# Designing an antibody Fv against a Shewanella monooxygenase

The target is antibiotic biosynthesis monooxygenase from an unclassified Shewanella.

Target sequence: MNKVTLTGYILVPEAELKAVIEALKVHSQLTKQEPGCLSFSVTQDASNPFKFYVSETFKNQQAFDHHQQRTSHSNWALVSKNVSRHYQFNSLIKD

Starting Fv, numbered sequentially along each chain: VH: QVQLVQSGAEVKKPGSSVKVSCKASGGSIRYYPVSWVRQAPGQGLEWMGGILQLYGTTNYAQKFQGRVTITADESTSTAYMELSSLRSEDTAVYYCARQGIIDPNGTFWGQGTLVTVSS VL: DIQMTQSPSSLSASVGDRVTITCRASQSIFDELNWYQQKPGKAPKLLIYAASKLQSGVPSRFSGSGSGTDFTLTISSLQPEDFATYYCQQDDGVKSTFGQGTKVEIK

Predicted starting complex, target first:
Amino acid sequence: MNKVTLTGYILVPEAELKAVIEALKVHSQLTKQEPGCLSFSVTQDASNPFKFYVSETFKNQQAFDHHQQRTSHSNWALVSKNVSRHYQFNSLIKD
Amino acid sequence: QVQLVQSGAEVKKPGSSVKVSCKASGGSIRYYPVSWVRQAPGQGLEWMGGILQLYGTTNYAQKFQGRVTITADESTSTAYMELSSLRSEDTAVYYCARQGIIDPNGTFWGQGTLVTVSS
Amino acid sequence: DIQMTQSPSSLSASVGDRVTITCRASQSIFDELNWYQQKPGKAPKLLIYAASKLQSGVPSRFSGSGSGTDFTLTISSLQPEDFATYYCQQDDGVKSTFGQGTKVEIK
Repeated sequence: MNKVTLTGYILVPEAELKAVIEALKVHSQLTKQEPGCLSFSVTQDASNPFKFYVSETFKNQQAFDHHQQRTSHSNWALVSKNVSRHYQFNSLIKD
Repeated sequence: QVQLVQSGAEVKKPGSSVKVSCKASGGSIRYYPVSWVRQAPGQGLEWMGGILQLYGTTNYAQKFQGRVTITADESTSTAYMELSSLRSEDTAVYYCARQGIIDPNGTFWGQGTLVTVSS
Repeated sequence: DIQMTQSPSSLSASVGDRVTITCRASQSIFDELNWYQQKPGKAPKLLIYAASKLQSGVPSRFSGSGSGTDFTLTISSLQPEDFATYYCQQDDGVKSTFGQGTKVEIK
């Protein structure tokens, strides 16, 4: 089974920053509790407060698909609708 | 590169107040939590409180509630910590630190400010 | 406020030893736990954040584990420069609490 890795960053509109950060905290907590989530990291850029680096690793494609399905129906999906996403998706052979 | 520069050492009498400044260069303070941490001689680190201007919120450790006031001025990128009703036990090095909101993206610490309270 | 109980308060060890320091939170803090190193006269240095994530530039002999209430910092092979005081810190971005610290001394 191949691990699935999502990496990159998001850009948040200034007017929505507070709401997005609050929703992102909850989204992070829920994602870390998913059985197939191996790691989840969101880090605010030190110089650009509207930029957040994202790194996520899931056990396999099924775990990632379950994550995407949960996320698409969540408060995060609603609050983050104007966030621009700059991601790369990779599948890795599980060690 | 983000740097935090604090005001200089102070000697204070019991019962007075001290206000320490913390100026950020190379970055904003409005969008990042700024915390104040002190360390008495030979003692551990003690979180006093923090401010996040983005939320318009200030939070204090229960021990300091009522004696500490933390403020910030975005136009000068400077945070302030004022501690009132000083006692000899307040003799410490006072640090400011700026962190990310979600995951810490490193810690940017000031150099520390020694406040000595003596009669 | 959340209480952080760190143990031991001090330990003596030799270069090359495996060192383990523990930290217990008074309630679940999930993974919102950091580890700092501090040397005399210096500001604290972040080693580990989010319980287990290694800060950039920190040697891989440092590792963190745990979640919920019980957390561990491990130094796999102690080096001369690791003699310092270590602190755990709960930090949810709103409030924070430090543990009392663990002094690691040369045996």

All structures and binding outcomes here are computed predictions, not measurements.

## Step 1

Is the variant with VH Tyr32→Ser and Ile102→Arg a stronger binder than the baseline, the best design so far? No, it is predicted to be far weaker and cannot be placed reliably. In the baseline, CDR-H1 Tyr32 lies against target Gln44, Ala46 and Pro49 and hydrogen-bonds to the Asp45 and Ala46 backbone. CDR-H3 Ile102 meets target Leu24, Val42 and Phe52. Losing the ring or charging this hydrophobic patch could each be costly.

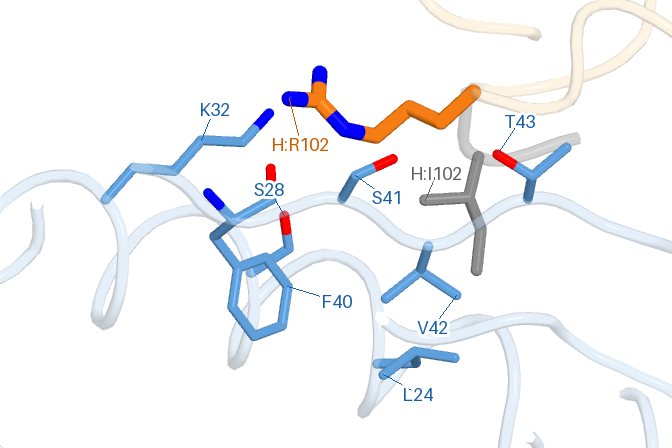
VH Ile102→Arg overlaid on the baseline pose, with the old side chain gray, the new orange, and target residues including Leu24 and Val42 blue. The close-ups each come from a single predicted structure, whose polar contacts are dashed; the description keeps to bonds found in a majority of the models.

## Step 2

Will the target be bound less tightly after VH Tyr31→Leu, Tyr32→Leu and Asn105→Tyr? Yes, far less tightly in the prediction, with no dependable pose. CDR-H1 Tyr31 normally hydrogen-bonds to target Glu14 and Gln44 and covers Leu17, Pro49 and Phe50, while CDR-H3 Asn105 rests on Thr43. Leucines may replace the flat rings poorly, though the substitutions cannot be separated.

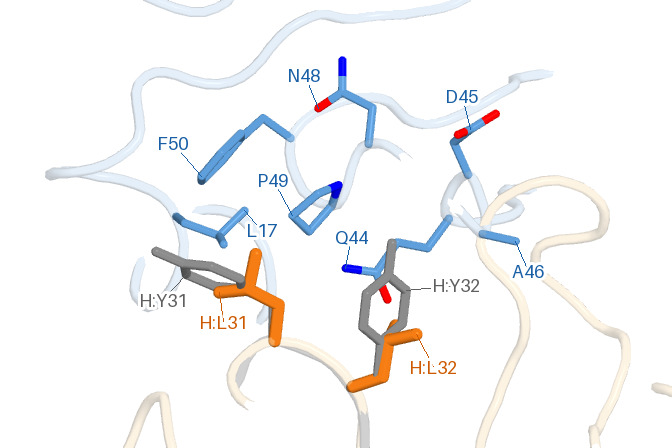
VH Tyr31→Leu and Tyr32→Leu overlaid on the baseline pose near target Leu17, Gln44 and Pro49.

## Step 3

Should I expect VH Tyr31→Ser, Ile102→Glu and Asp103→Trp to leave binding intact, or change it? Expect a large change for the worse, with the pose unresolved. Serine gives up Tyr31's ring, and glutamate brings charge to a nonpolar site. Bulky tryptophan replaces a CDR-H3 aspartate that hydrogen-bonds to target Ser41 and the Val42 backbone. Any of these could contribute.

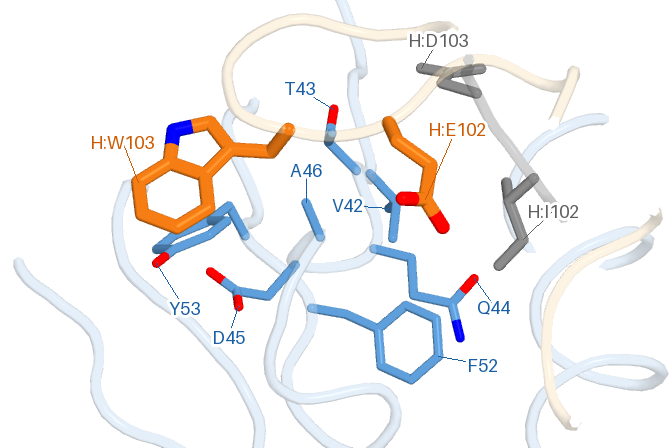
VH Asp103→Trp and Ile102→Glu overlaid on the baseline pose near target Val42, Thr43 and Phe52.

## Step 4

Is the variant with VH Tyr32→Lys, VH Leu54→Phe and VL Asp92→Met a stronger binder than the baseline? No, it is modelled as much weaker, with an uncertain placement. CDR-H2 Leu54 normally sits against target Leu17 and Lys18, whereas CDR-L3 Asp92 only grazes Lys25. Losing Tyr32 is again a suspect, but phenylalanine might also crowd the target helix.

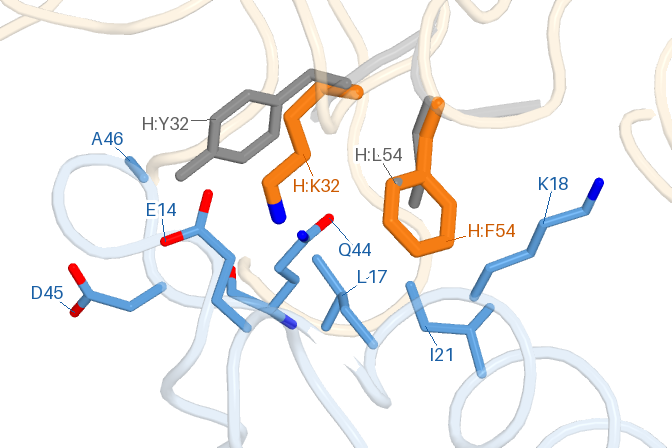
VH Tyr32→Lys and Leu54→Phe overlaid on the baseline pose near target Leu17, Lys18 and Gln44.

## Step 5

Will the target be bound less tightly after VH Arg98→Met and VL Tyr49→Val? Yes, predicted binding falls sharply. CDR-H3 Arg98 hydrogen-bonds to the target's Ala46 backbone, and framework Tyr49 brushes Thr43; neither replacement keeps a lasting contact. Despite some gains elsewhere, VH Tyr31 loses its bond to target Gln44 and VH Ile102 leaves Phe52. The original residues may help position their neighbours.

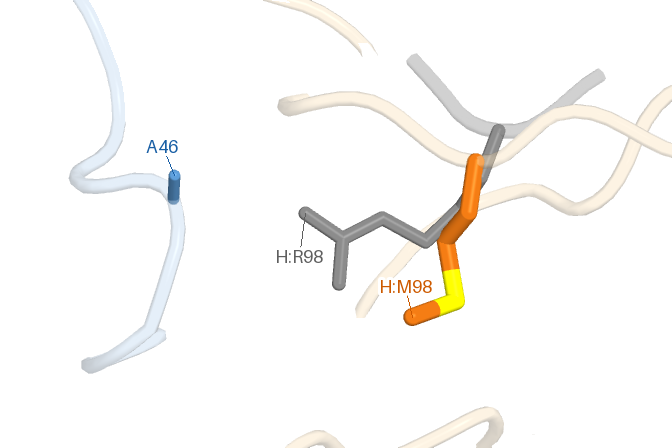
VH Arg98→Met beside target Ala46.

## Step 6

Should I expect VH Gly26→Arg, VH Arg98→Leu and VL Glu32→Ala to preserve binding, or change it? Expect it to worsen greatly, with no trustworthy pose. Gly26 in CDR-H1 and Glu32 in CDR-L1 only skim target Ser47 and Gln29, respectively. Leucine, like methionine, cannot supply Arg98's side-chain hydrogen bond, a plausible shared cause.

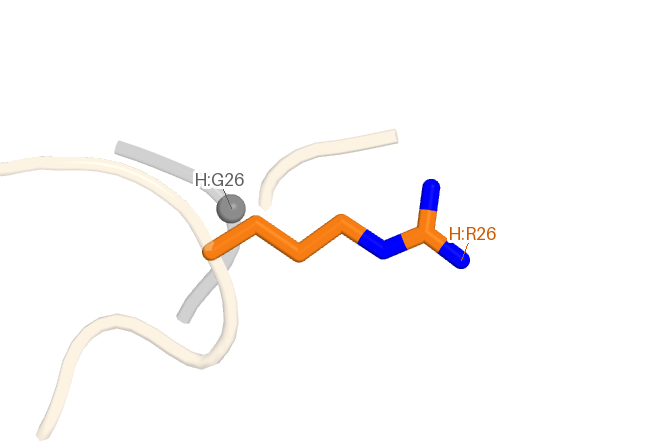
VH Gly26→Arg overlaid on the baseline pose, with no target residue close enough to draw.

## Step 7

Is the VH Ile101→Tyr variant a stronger binder than the baseline? Yes, it is predicted to be stronger and becomes the baseline. This CDR-H3 position keeps its contact with target Ile21 and its backbone hydrogen bond to Gln44, while VH Ile102 now reaches Ile21 too. The broader ring probably helps the loop fit the helix surface.

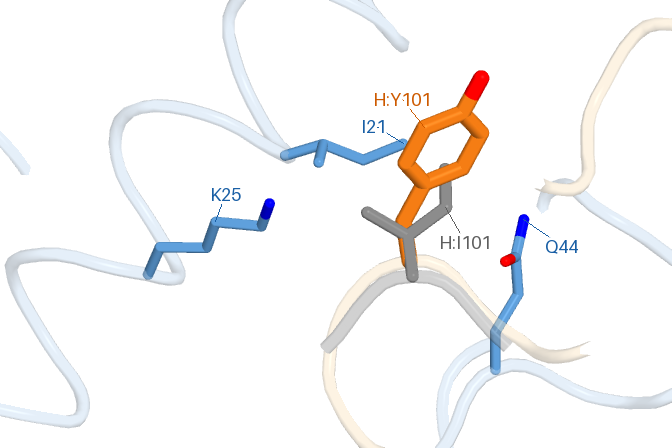
VH Ile101→Tyr with target Ile21, Lys25 and Gln44.

## Step 8

Will the target be bound less tightly after VH Tyr32→Ala, VH Tyr101→Asn and VL Asp31→Tyr? Yes, much less tightly by prediction, and the pose is in doubt. The variant removes the rings against target Pro49 and Ile21, along with the charge that lets CDR-L1 Asp31 form a salt bridge to target Lys32. Their individual costs are unknown.

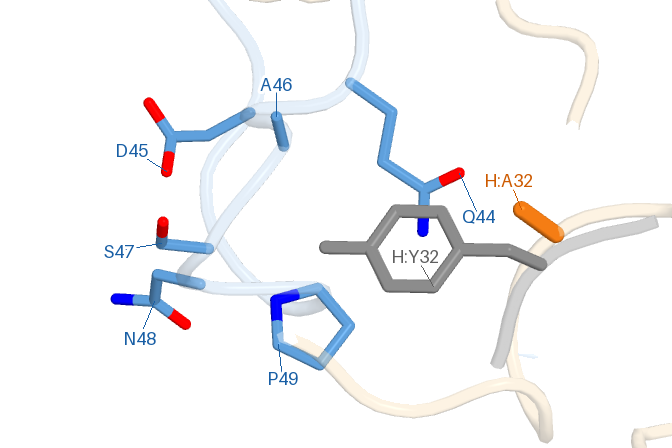
VH Tyr32→Ala overlaid on the baseline pose beside target Gln44 through Pro49.

## Step 9

Should I expect VH Tyr32→Lys, VH Asn105→Leu and VL Asp31→Glu to leave binding intact, or change it? Expect a steep decline, without a credible pose. Glutamate retains the charge that pairs with target Lys32, so suspicion falls more on losing Tyr32's ring or placing leucine beside polar target Thr43.

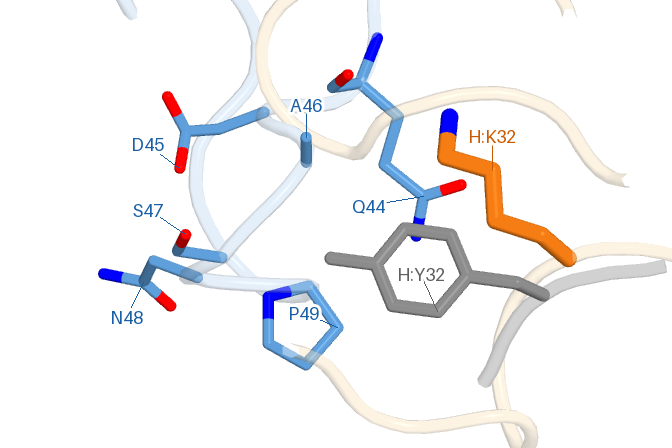
VH Tyr32→Lys overlaid on the baseline pose beside target Gln44 through Pro49.

## Step 10

Is the variant with VH Ile102→Met, Asp103→Leu and Asn105→Gln a stronger binder than the baseline? No, computed binding is far weaker. Met102 fails to hold isoleucine's hydrophobic contacts. Leu103 lies against target Thr43 and Gln44 but loses the hydrogen bond that Asp103 now makes to Thr43, and Gln105 only brushes those residues. This stretch of CDR-H3 seems to need a precise fit.

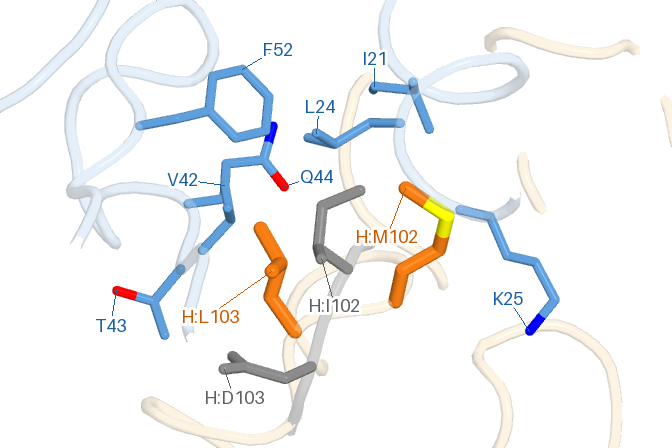
VH Asp103→Leu and Ile102→Met near target Leu24, Val42, Thr43 and Phe52.

## Step 11

Will the target be bound less tightly after VH Tyr55→Phe and VL Lys53→Arg? No, more tightly in the prediction, and both substitutions carry forward. CDR-H2 Phe55 keeps contact with target Lys18 and Glu22 and adds Ile21. In CDR-L2, Lys53 hydrogen-bonded to the target's Phe40 backbone but sat near the like-charged Lys32; arginine just grazes Ser39 and Phe40. Better hydrophobic contact, reduced repulsion or both could explain the gain.

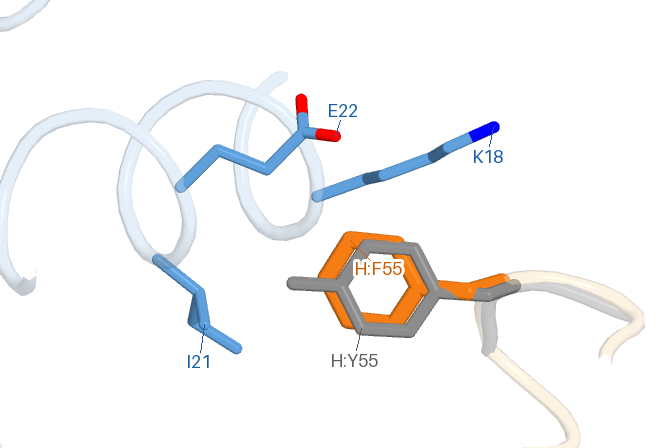
VH Tyr55→Phe with target Lys18, Ile21 and Glu22.

## Step 12

Should I expect VH Gln99→Arg, Ile102→Thr and Gly106→Asn to preserve binding, or change it? Expect a change for the better; this CDR-H3 variant becomes the baseline. Thr102 gives up target Ile21 and Lys25 but contacts Leu24, Val42 and Phe52 and hydrogen-bonds to the Val42 and Gln44 backbone. Asn106, where glycine made no lasting contact, also bonds to that Gln44 backbone and meets Ala46. Position 99 stays out of steady contact. Small polar side chains appear to suit the exposed strand backbone, though no substitution is isolated.

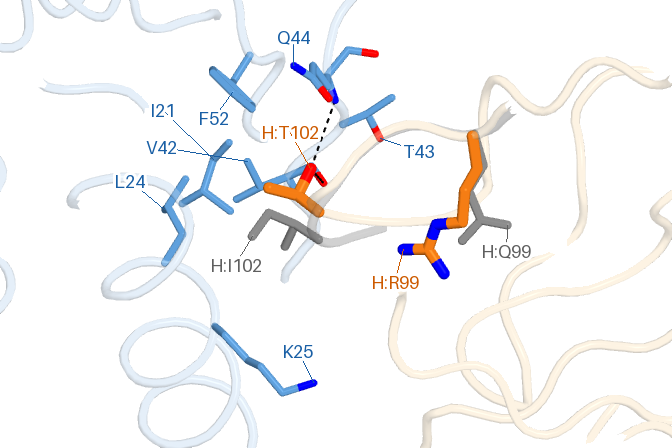
VH Ile102→Thr and Gln99→Arg with target residues including Leu24, Val42, Gln44 and Phe52.

## Step 13

Is the variant with VH Asn105→Gln and Asn106→His a stronger binder than the baseline? No, it is predicted to be much weaker, and the pose shifts. The asparagines hydrogen-bond to target Thr43 and the Gln44 backbone, whereas neither replacement stays in contact. VH Thr102 also leaves target Leu24. The larger side chains probably cannot reproduce the short-range geometry.

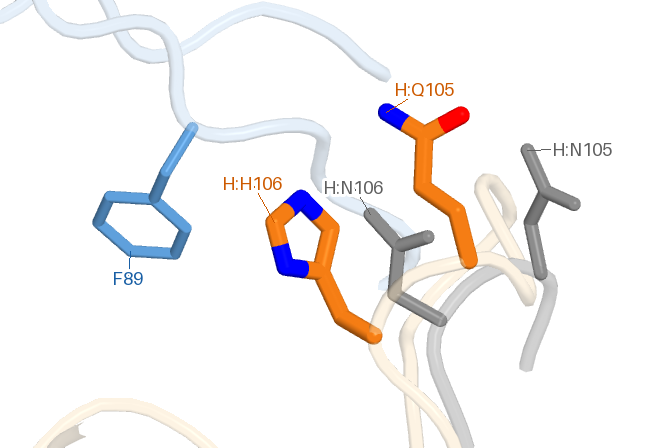
VH Asn106→His and Asn105→Gln near target Phe89, with the old binder overlaid on the new pose.

## Step 14

Will the target be bound less tightly after VH Tyr31→Phe? No, about equally tightly in the prediction, so the baseline stays. The hydrogen bond to target Glu14 disappears, but contacts with Leu17, Pro49 and Phe50 and the backbone bond to Gln44 remain. VH Gly26 gains a backbone bond to target Ser47. The ring seems to matter more than its hydroxyl.

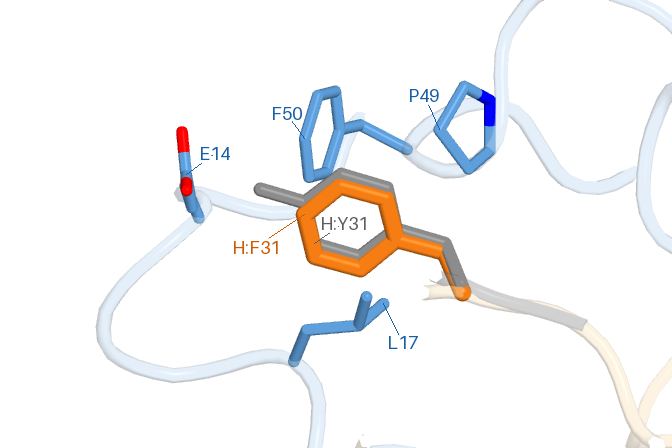
VH Tyr31→Phe with target Glu14, Leu17, Pro49 and Phe50.

## Step 15

Should I expect VH Gly100→His to leave binding intact, or change it? Expect it to become far worse. Where this CDR-H3 glycine only skims target Gln44, histidine bonds to its backbone and presses against Gln44 and Ala46. However, VH Asn106 loses those same partners, and VH Asn105 loses its bond to target Thr43. The added side chain apparently displaces better-placed neighbours.

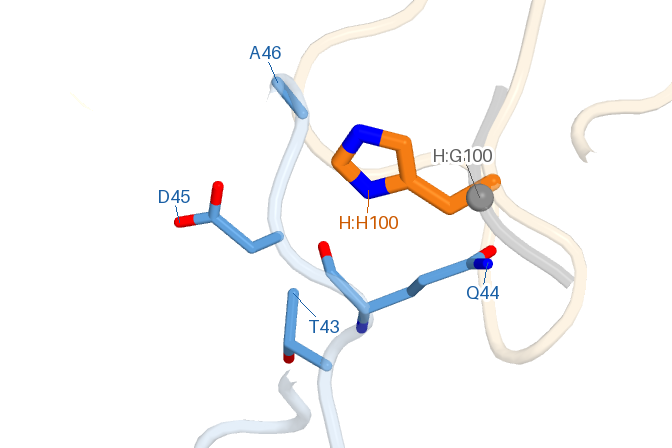
VH Gly100→His beside target Thr43 through Ala46.

## Step 16

Is the VL Phe30→Met variant a stronger binder than the baseline? No, it is predicted to be roughly equivalent and is not kept. CDR-L1 Phe30 lies along target Gln29, Lys32 and Gln33, while methionine retains only Gln29. Covering this polar helix surface seems to add little.

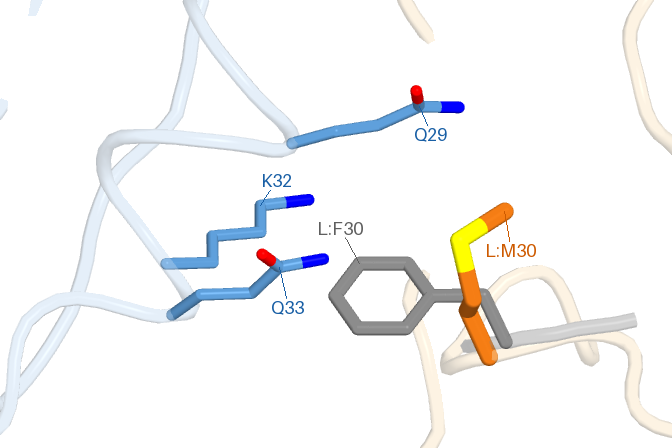
VL Phe30→Met with target Gln29, Lys32 and Gln33.

## Step 17

Will the target be bound less tightly after VH Tyr32→Leu, VH Leu54→Gln and VL Asp31→Ser? Yes, far less tightly as modelled, and in a different pose. Leu32 now meets target Tyr87, Gln54 hydrogen-bonds to target Gln68, and Ser31 has no steady partner. Giving up the original loop, helix and salt-bridge contacts together probably dislodges the Fv.

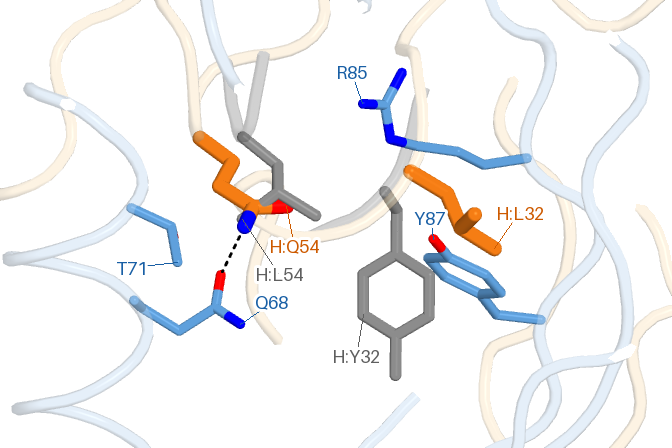
VH Tyr32→Leu and Leu54→Gln near target Gln68 and Tyr87, with the old binder overlaid on the new pose.

## Step 18

Should I expect VL Arg53→Leu to preserve binding, or change it? Expect it to stay essentially intact; the baseline is retained. Arginine rests against target Ser41 in the current baseline, and leucine only just reaches it. Neither that contact nor the positive charge appears important.

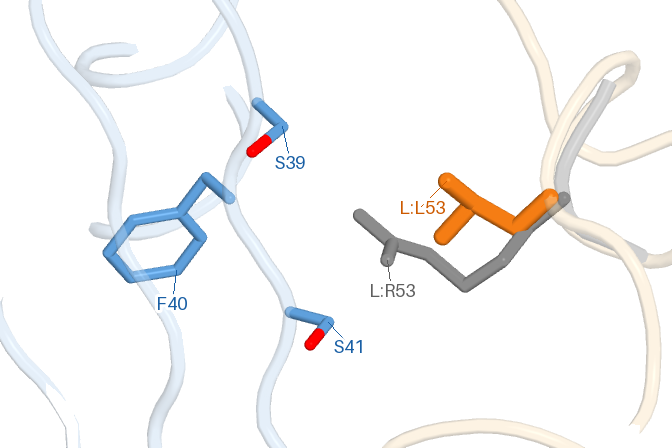
VL Arg53→Leu with target Ser39, Phe40 and Ser41.

## The best design and what the target wants

The best design comes from step 12, with a confidently modelled interface and far stronger predicted binding than the start. It carries VH Tyr55→Phe, Gln99→Arg, Ile101→Tyr, Ile102→Thr and Gly106→Asn, plus VL Lys53→Arg.

Final sequence: VH: QVQLVQSGAEVKKPGSSVKVSCKASGGSIRYYPVSWVRQAPGQGLEWMGGILQLFGTTNYAQKFQGRVTITADESTSTAYMELSSLRSEDTAVYYCARRGYTDPNNTFWGQGTLVTVSS VL: DIQMTQSPSSLSASVGDRVTITCRASQSIFDELNWYQQKPGKAPKLLIYAASRLQSGVPSRFSGSGSGTDFTLTISSLQPEDFATYYCQQDDGVKSTFGQGTKVEIK

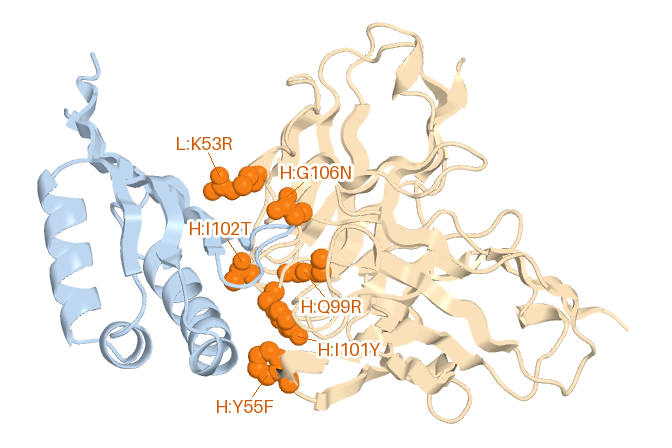
The final complex, with the target pale blue, the binder pale orange and side chains that differ from the start as orange spheres.

The predictions favor an interface carried mainly by VH. Aromatic rings suit VH positions 31 and 32 against the target's Gln44–Phe50 stretch, and VH Leu54, Phe55 and Tyr101 suit the helix around target Leu17 and Ile21. Every variant lacking VH Tyr32 or Arg98 fares far worse, although each also carries other substitutions.

Along target Val42–Gln44, the predictions favor short hydrogen-bonding side chains: VH Thr102, Asp103, Asn105 and Asn106, with glycine at VH 100 leaving room. VL Asp31 and Glu32 complement target Lys32 and Lys25, though their separate value is untested. VL positions 30 and 53 and the VH Tyr31 hydroxyl look more dispensable.

The predictions argue against stripping the CDR-H1 rings, putting long or charged side chains at VH 102, and enlarging VH 100, 105 or 106, since even a new contact can cost a better one nearby.